User: The target is a Rieske domain-containing protein from Sedentaria.

Target sequence: MADSNWHKVGDVTSLSRRRCHPLYAETNKNDDLVLLFARGQFHAMEAWCSHLGGPLFKGDIEDFQGRPHIMCPWHGYMFDVEKGTNSIGLRQEVFPTKVEEGHVWVQYKCPLKLEPIGR

Starting binder: GHYKWEDIKNPKAREFIKKAVKEFIKFVKALKNLSYKERKRLLKERYKFAQEMLSKYGGEIFSEEELIAINEVLTELVREFLKKRYPEIFEDEQ

Structure prediction before any mutation:
């Protein structure tokens, strides 16, 4: 039904100025995503680290094994921004993105906002 | 996955953690005269090094589940020590 929907999250020019943006889900906090910008491309991933729930959107994008990774600020686990994989077996779910008519879109089960939502 | 020191039964894993903590304490002592920015950068490089080493050597000695457990215990010990000594490193977790 709506679980294949594309959701507009913002302007490409604005969103490309920072490496990370939290994307707030209207459903609940566990559904939040992080929008990542690396090597000229946007990626979308679960916002909370699969280890213990650390906030990936507060982390840094680091080069690791020749590929950009998001590093959790709590324990330093790194996830490939495209694949969501981790070198020792942890995984983050990733979601498709696209750029269309100057906007970034994310394919997700619910709408996503750049501003915090009262939940 | 949430592992504590007492969950680590494999003697090789326990020895690896003890050695790593000892090396980490030496590393932290070397941070005395570094700026906050320098300390934070070196912590990131330590995380990269640790995960590369666990990935490389764990596949020969430790299972994937053991690698996760080792890294969780080691990281928690490191975080507890750093939070006491340099709490400002963790300001951006808020």
């Amino acid at each position: 039904m709506a679980d294949s929907n594309w959701h507009k999250v913002g302007d490409v020019t604005s969103l490309s100025r920072r490496r990370c943006h939290p994307l707030y889900a209207e459903t609940n906090k566990n559904d939040d995503l992080v929008l990542l910008f690396a090597r000229g491309q946007f990626h979308a991933m679960e916002a909370w680290c699969s280890h213990l729930g650390g906030p990936l959107f507060k982390g840094d994008i680091e080069d690791f094994q020749g590929r950009p990774h998001i590093m959790c600020p709590w324990h330093g686990y790194m996830f490939d921004v495209e694949k969501g994989t981790n070198s020792i077996g942890l995984r983050q779910e990733v979601f498709p993105t696209k750029v269309e008519e100057g906007h970034v879109w994310v394919q997700y089960k619910c709408p996503l906002k750049l501003e915090p939502i009262g939940r | 996955g949430h592992y504590k020191w007492e969950d680590i039964k494999n003697p090789k894993a326990r020895e690896f953690i003890k050695k790593a903590v000892k090396e980490f304490i030496k590393f932290v002592k070397a941070l005395k005269n570094l700026s906050y920015k320098e300390r934070k950068r070196l912590l990131k490089e330590r995380y990269k090094f640790a995960q590369e080493m666990l990935s490389k050597y764990g596949g020969e000695i430790f299972s994937e589940e053991e690698l996760i457990a080792i890294n969780e215990v080691l990281t928690e010990l490191v975080r507890e020590f750093l939070k006491k000594r340099y709490p400002e490193i963790f300001e951006d977790e808020q």

Expert: All structures and binding effects discussed here are computed, not measured.

User: Binder E76, in helix 3, hydrogen-bonds to target H75. Would E76D make the binder better?

Expert: Probably not; predicted binding is worse, with no reliable pose. Aspartate may be too short to reach the histidine.

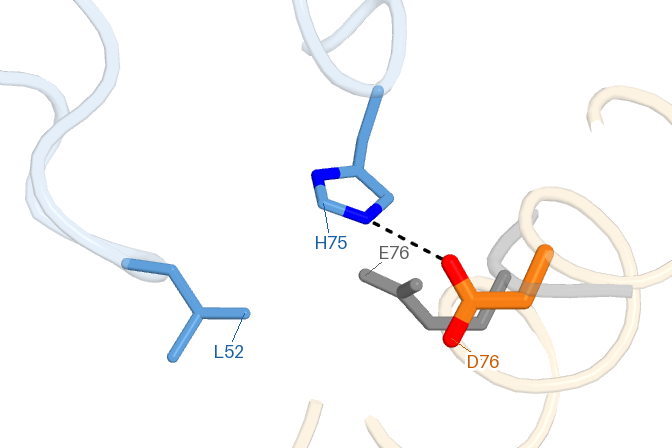
E76D near target L52 and H75, with the old side chain gray, the new one orange and target residues blue. These views use one predicted model apiece and draw its polar contacts as dashes; the discussion ignores those that don't recur across predictions.

User: I68, in helix 3, rests against target I88 and L90, while terminal Q94 grazes target K58. Should I68T/Q94N bind worse than the running best?

Expert: Yes, it is predicted to, and its placement is uncertain. Polar threonine may suit that hydrophobic patch poorly, though the two mutations cannot be separated.

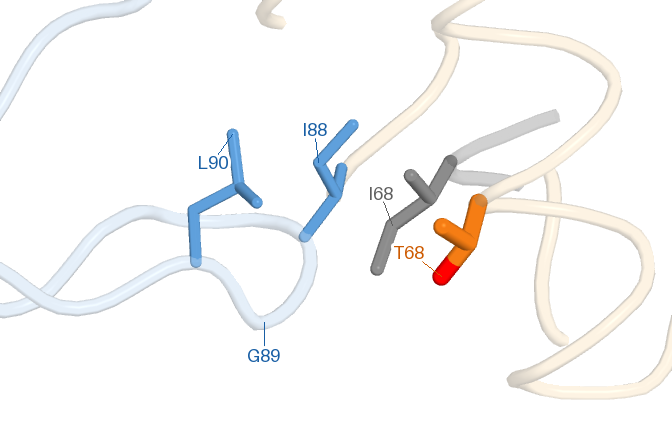
I68T, overlaid on the earlier pose, with target I88, G89 and L90.

User: E93, in the binder's tail, lies against target W74. How would you describe the impact of E93Q?

Expert: Negative, most likely, and no dependable pose emerges. The charge may matter, but the contacts don't show why.

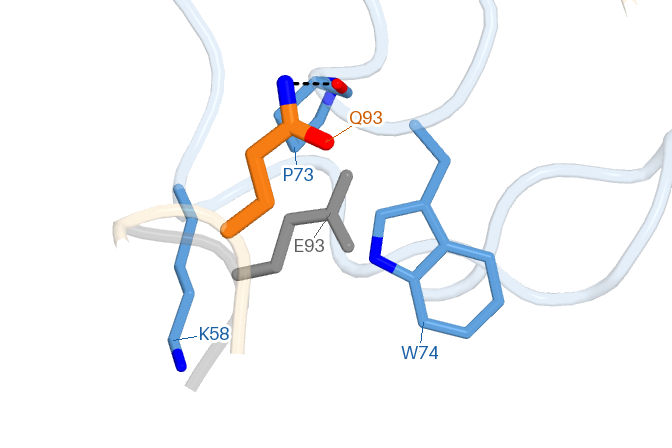
E93Q with target K58, P73 and W74.

User: Neighboring D92 only brushes target K58. Could D92N give a tighter hold?

Expert: No, the predicted hold stays similar. N92 makes no lasting contact, so this charge seems dispensable. The starting design remains the running best.

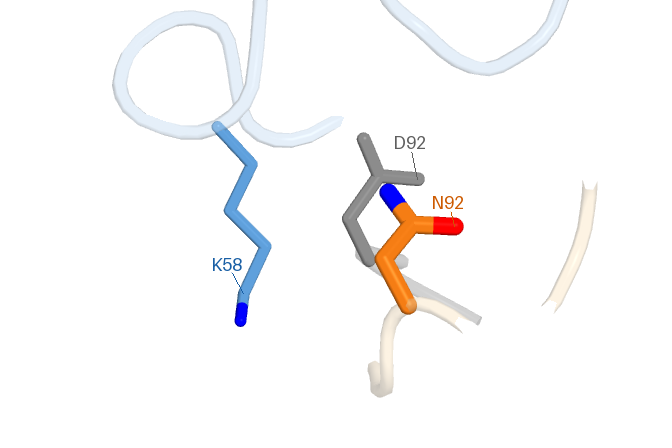
D92N with target K58.

User: E23, in helix 1, has no consistent target contact. Would E23L improve the binder?

Expert: Probably, yes, and this mutant becomes the running best. L23 makes no consistent contact either, so the interface doesn't explain the gain. Leucine might stabilize the binder's fold.

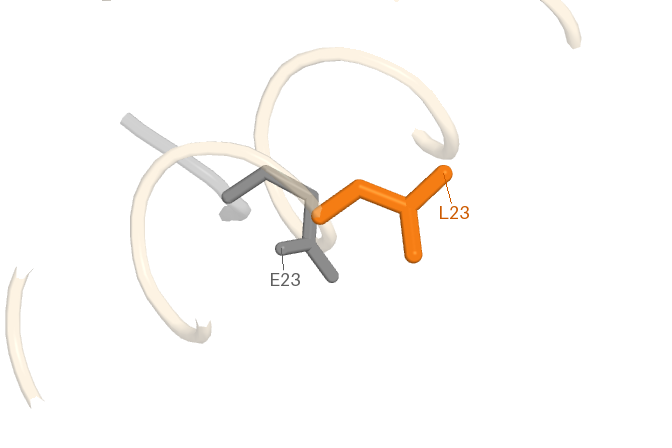
E23L, with no target residue close enough to draw.

User: E64, in helix 3, sits against target G89. Should E64L weaken binding?

Expert: No, it is predicted to bind far better and is carried forward with E23L. L64 still meets G89, and binder L54 and L67 now press on target I88. Binder N71 leaves I88, and binder E72 loses its hydrogen bond and packing with target H51. Replacing a carboxylate with leucine probably helps a hydrophobic cluster close around this target loop.

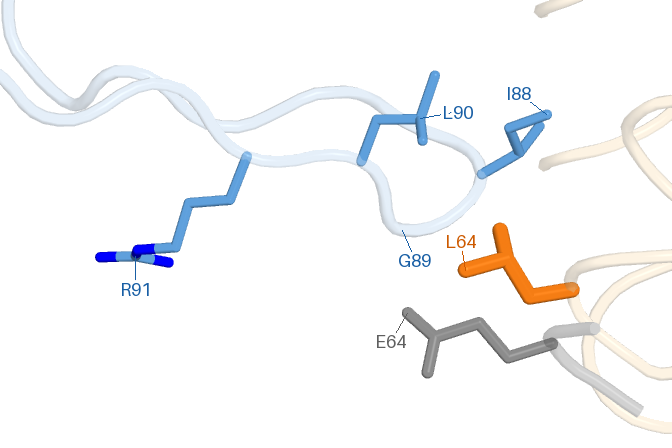
E64L with target I88, G89, L90 and R91.

User: S55, in helix 2, lightly touches target Q65, S87 and I88. What is the impact of S55A?

Expert: Strongly negative, most likely. Alanine rests on S87 and binder E72 regains its bond to target H51, but binder E52 loses a hydrogen bond to Q65 and binder L64 leaves target G89. The serine hydroxyl may help organize this polar edge.

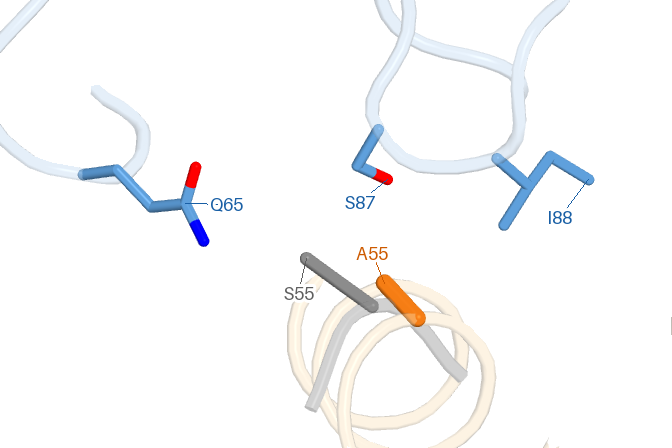
S55A with target Q65, S87 and I88.

User: L54, in helix 2, leans on target I88. Could L54E tighten the hold?

Expert: No, a far looser hold is predicted, without a trustworthy pose. Burying a charge against isoleucine is probably costly.

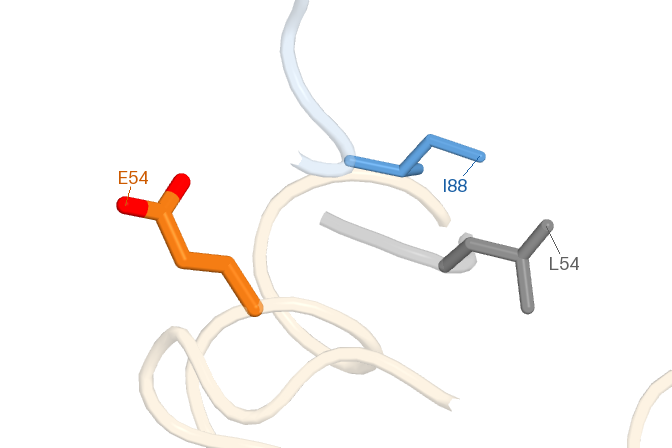
L54E, overlaid on the earlier pose, with target I88.

User: Y47, in helix 2, covers target M71, H75 and G76. Would Y47S make the binder better?

Expert: Probably not; it looks far worse. Serine only skims target M71, G76 and M78, and probably leaves a gap where the ring was. Added hydrogen bonds from binder S55 to target Q65 and binder E72 to target H51 don't compensate.

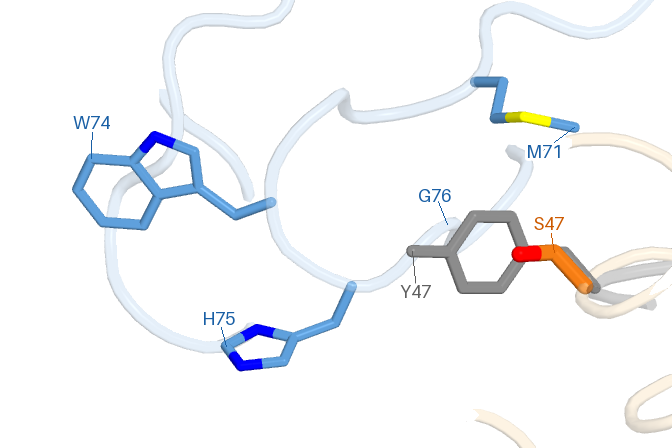
Y47S with target M71, W74, H75 and G76.

User: Should Y47H, at the same site, bind worse than the running best?

Expert: Yes, worse in the prediction, though less severely than serine. Histidine keeps all three contacts and hydrogen-bonds to the backbone of target H75, while binder E72 bonds to target H51. The smaller ring may fill the space less well.

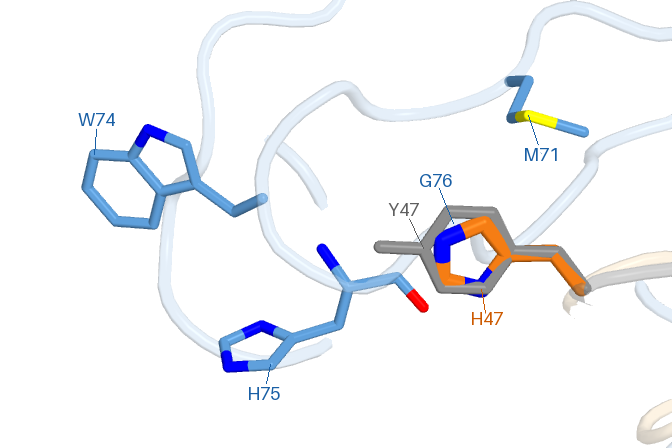
Y47H with target M71, W74, H75 and G76.

User: How would you describe the impact of Y47F, which removes only the hydroxyl?

Expert: Very negative, most likely, with no convincing pose. Together with histidine, this suggests the site prefers a ring bearing a polar group, though the tyrosine's contacts show no hydrogen bond to explain that.

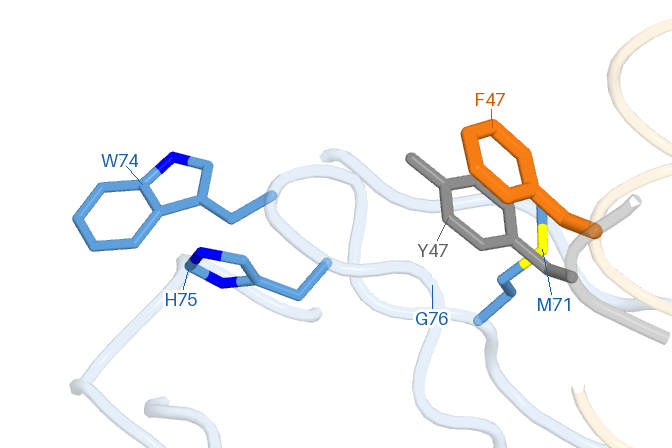
Y47F with target M71, W74, H75 and G76.

User: E52, in helix 2, touches target F64 and hydrogen-bonds to target Q65. E72, in helix 3, has no stable contact. Could E52D/E72R give a tighter hold?

Expert: No, the expected hold is much looser and the pose is unresolved. Either the shortened side chain or the charge reversal could be responsible.

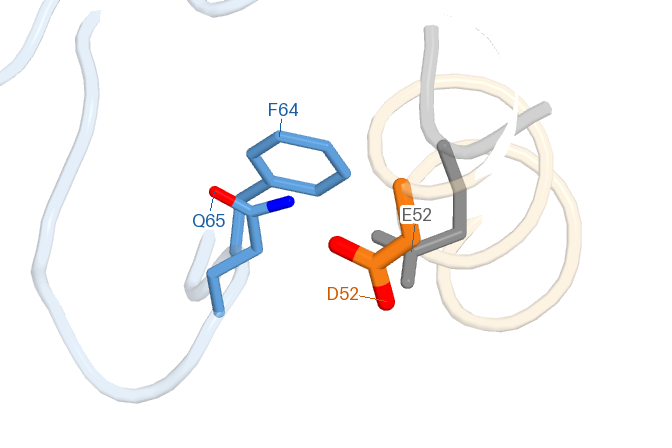
E52D, overlaid on the earlier pose, with target F64 and Q65.

User: Back at Y47, over target M71, H75 and G76, would Y47V help?

Expert: Probably not; it looks much worse. Valine reaches only G76, and the binder shifts. Binder R41 loses its salt bridge to target E62, and binder Q51 its hydrogen bonds to target N86 and the M78 backbone. The tyrosine seems to seat the helix for these neighbors.

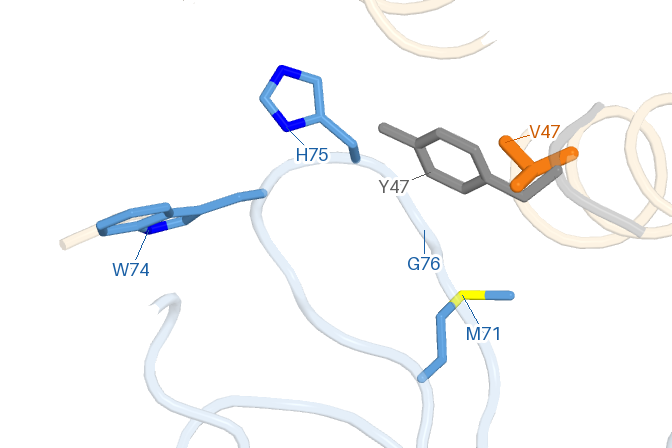
Y47V with target M71, W74, H75 and G76.

User: K48, in helix 2, lies along target E62, F64, M71 and M78, forms a salt bridge with E62 and hydrogen-bonds to the target's D63 backbone. Should K48W bind worse?

Expert: Yes, far worse, by prediction. Tryptophan still touches E62, F64 and M78, and binder S55 gains a bond to target Q65, but the M71 contact and both of lysine's polar links vanish. Bulk apparently cannot replace the charged tip.

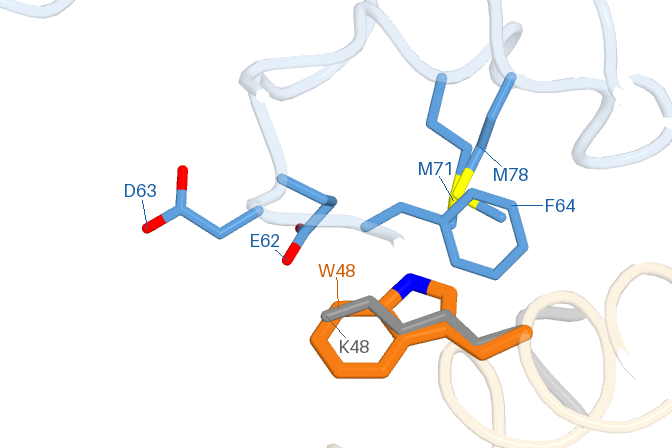
K48W with target E62, D63, F64, M71 and M78.

User: What impact would Y47K have, replacing the ring on target M71, H75 and G76?

Expert: A large negative one, most likely, with no credible pose. A flexible, charged chain probably cannot reproduce the ring's flat packing.

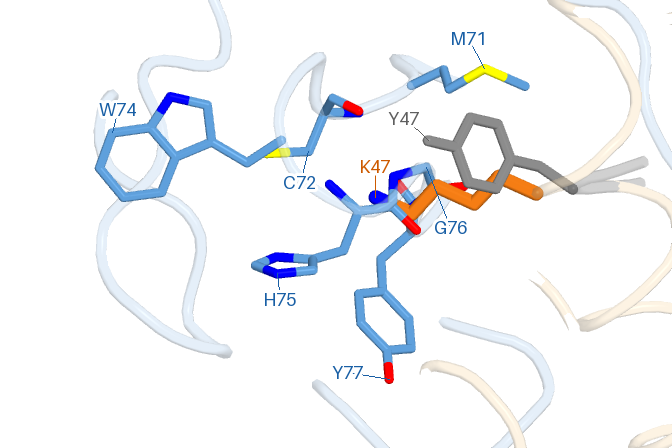
Y47K, overlaid on the earlier pose, with target M71, C72, W74, H75, G76 and Y77.

User: Could K48A, trimming the lysine that pairs with target E62, tighten the hold?

Expert: No, the modelled hold is far looser. Alanine touches only target F64, and the binder moves, breaking the salt bridge from binder R41 to E62 and the packing of binder K44 on target D60. Lysine's length and charge both seem useful.

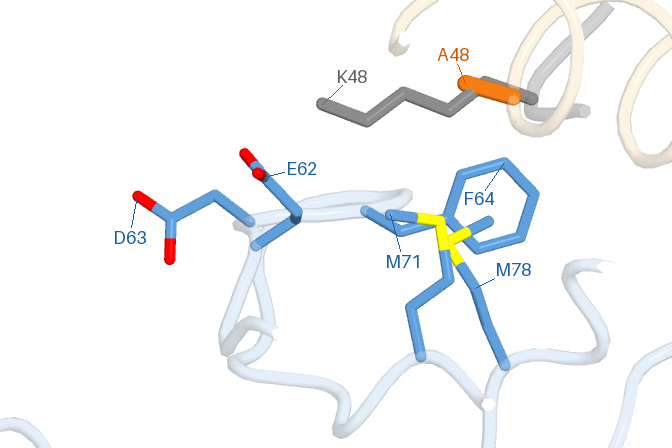
K48A with target E62, D63, F64, M71 and M78.

User: H2, near the binder's N-terminus, has no persistent contact, and L54 rests on target I88. Would H2R/L54V be an improvement?

Expert: Probably not; it looks about unchanged and is not kept. R2 holds no contact, V54 still meets I88, and binder E72 bonds to target H51. Unlike glutamate, a smaller hydrophobic residue seems tolerated at 54.

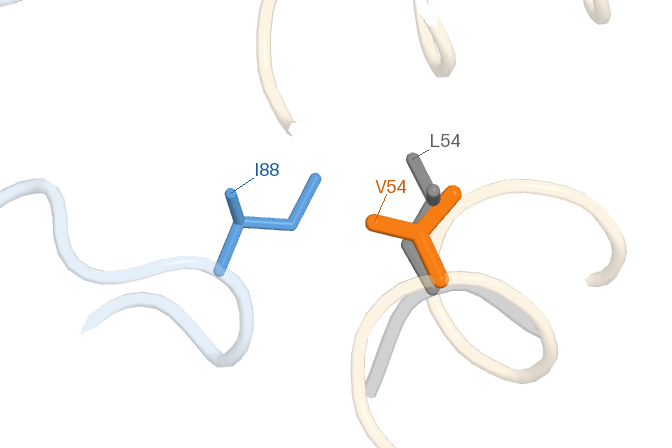
L54V with target I88.

User: E52 contacts target F64 and Q65, and L67, in helix 3, touches target I88. Should E52D/L67K bind worse than the running best?

Expert: No, it is predicted to bind better and becomes the running best. D52 keeps the F64 contact and Q65 hydrogen bond, K67 lies against I88, presumably through its carbon chain, and binder S55 gains a bond to Q65. Neither mutation can be credited alone. The result hints that E72R caused the earlier pair's drop, unless L67K is compensating here.

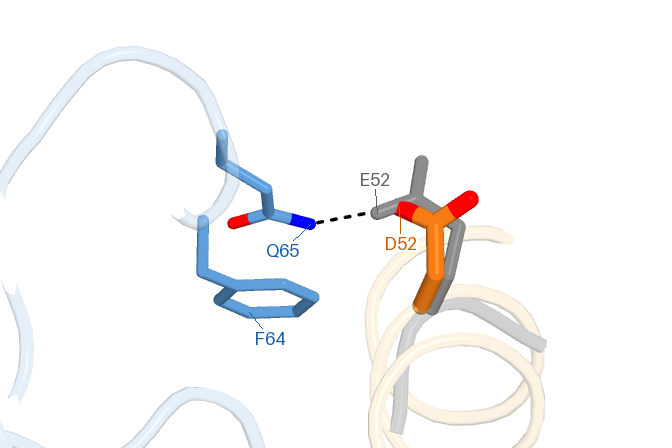
E52D with target F64 and Q65.

User: L64 now touches target I88 and G89, while E72 has no regular contact. How would you describe the impact of L64I/E72L?

Expert: Negative, most likely, so it is not kept. Binder L72 gains packing on target H51 and H75, but binder I64 retains only G89. Isoleucine's branching may fit the cluster less well, though either mutation could be the cause.

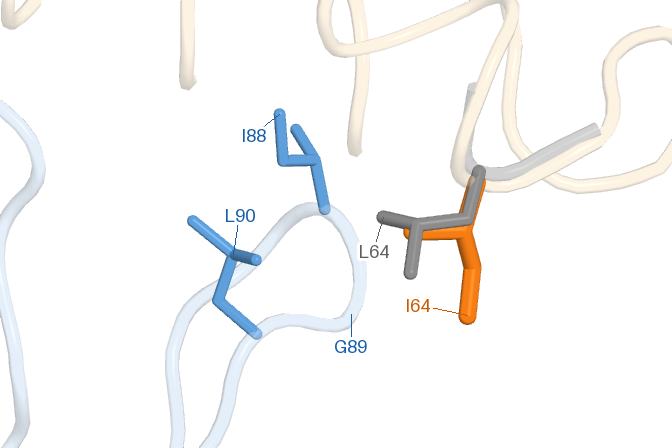
L64I with target I88, G89 and L90.

User: Which design is best overall, and what does this target want?

Expert: The best carries E23L/E52D/E64L/L67K. It is predicted to bind far better than the start, with a confidently modelled interface.

Final binder: GHYKWEDIKNPKAREFIKKAVKLFIKFVKALKNLSYKERKRLLKERYKFAQDMLSKYGGEIFSLEEKIAINEVLTELVREFLKKRYPEIFEDEQ

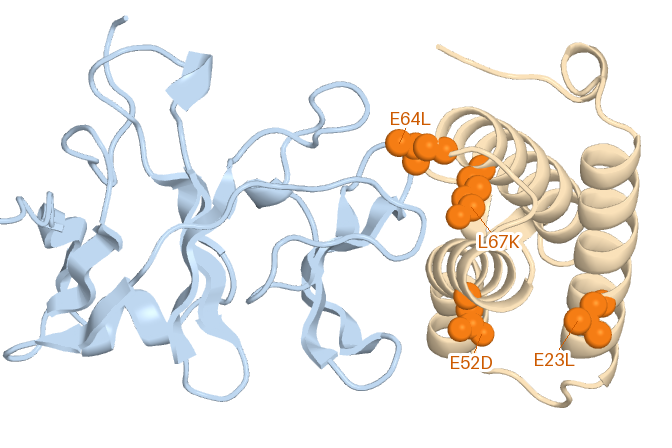
The final complex, with the target pale blue, the binder pale orange and side chains that differ from the start as orange spheres.

The predictions favor an interface carried mainly by binder helix 2. Tyrosine at 47 covers target M71, H75 and G76, outperforming every replacement tried. Lysine at 48 crosses the target's F64, M71 and M78 and pairs with its E62, while binder R41 and K44 add salt bridges to the acidic D60 and E62 patch. Binder Q51 hydrogen-bonds to target N86 and the G76 and M78 backbone, and binder N71 to target Y77. Short polar residues, binder D52 and S55, suit target Q65.

Around target I88 and G89, the predictions favor nonpolar packing: leucine at binder 64, leucine or perhaps valine at 54, and a long side chain such as lysine at 67. They also favor leucine at 23, away from the interface.

They argue against replacing binder Y47 or K48, putting an acid at 54 or 64, or removing the hydroxyl at 55. E76D and E93Q also fared worse in the starting design. Chasing a bond from binder E72 to target H51 looks unrewarding, since it appears in several mutants predicted to be weaker and is absent from the best.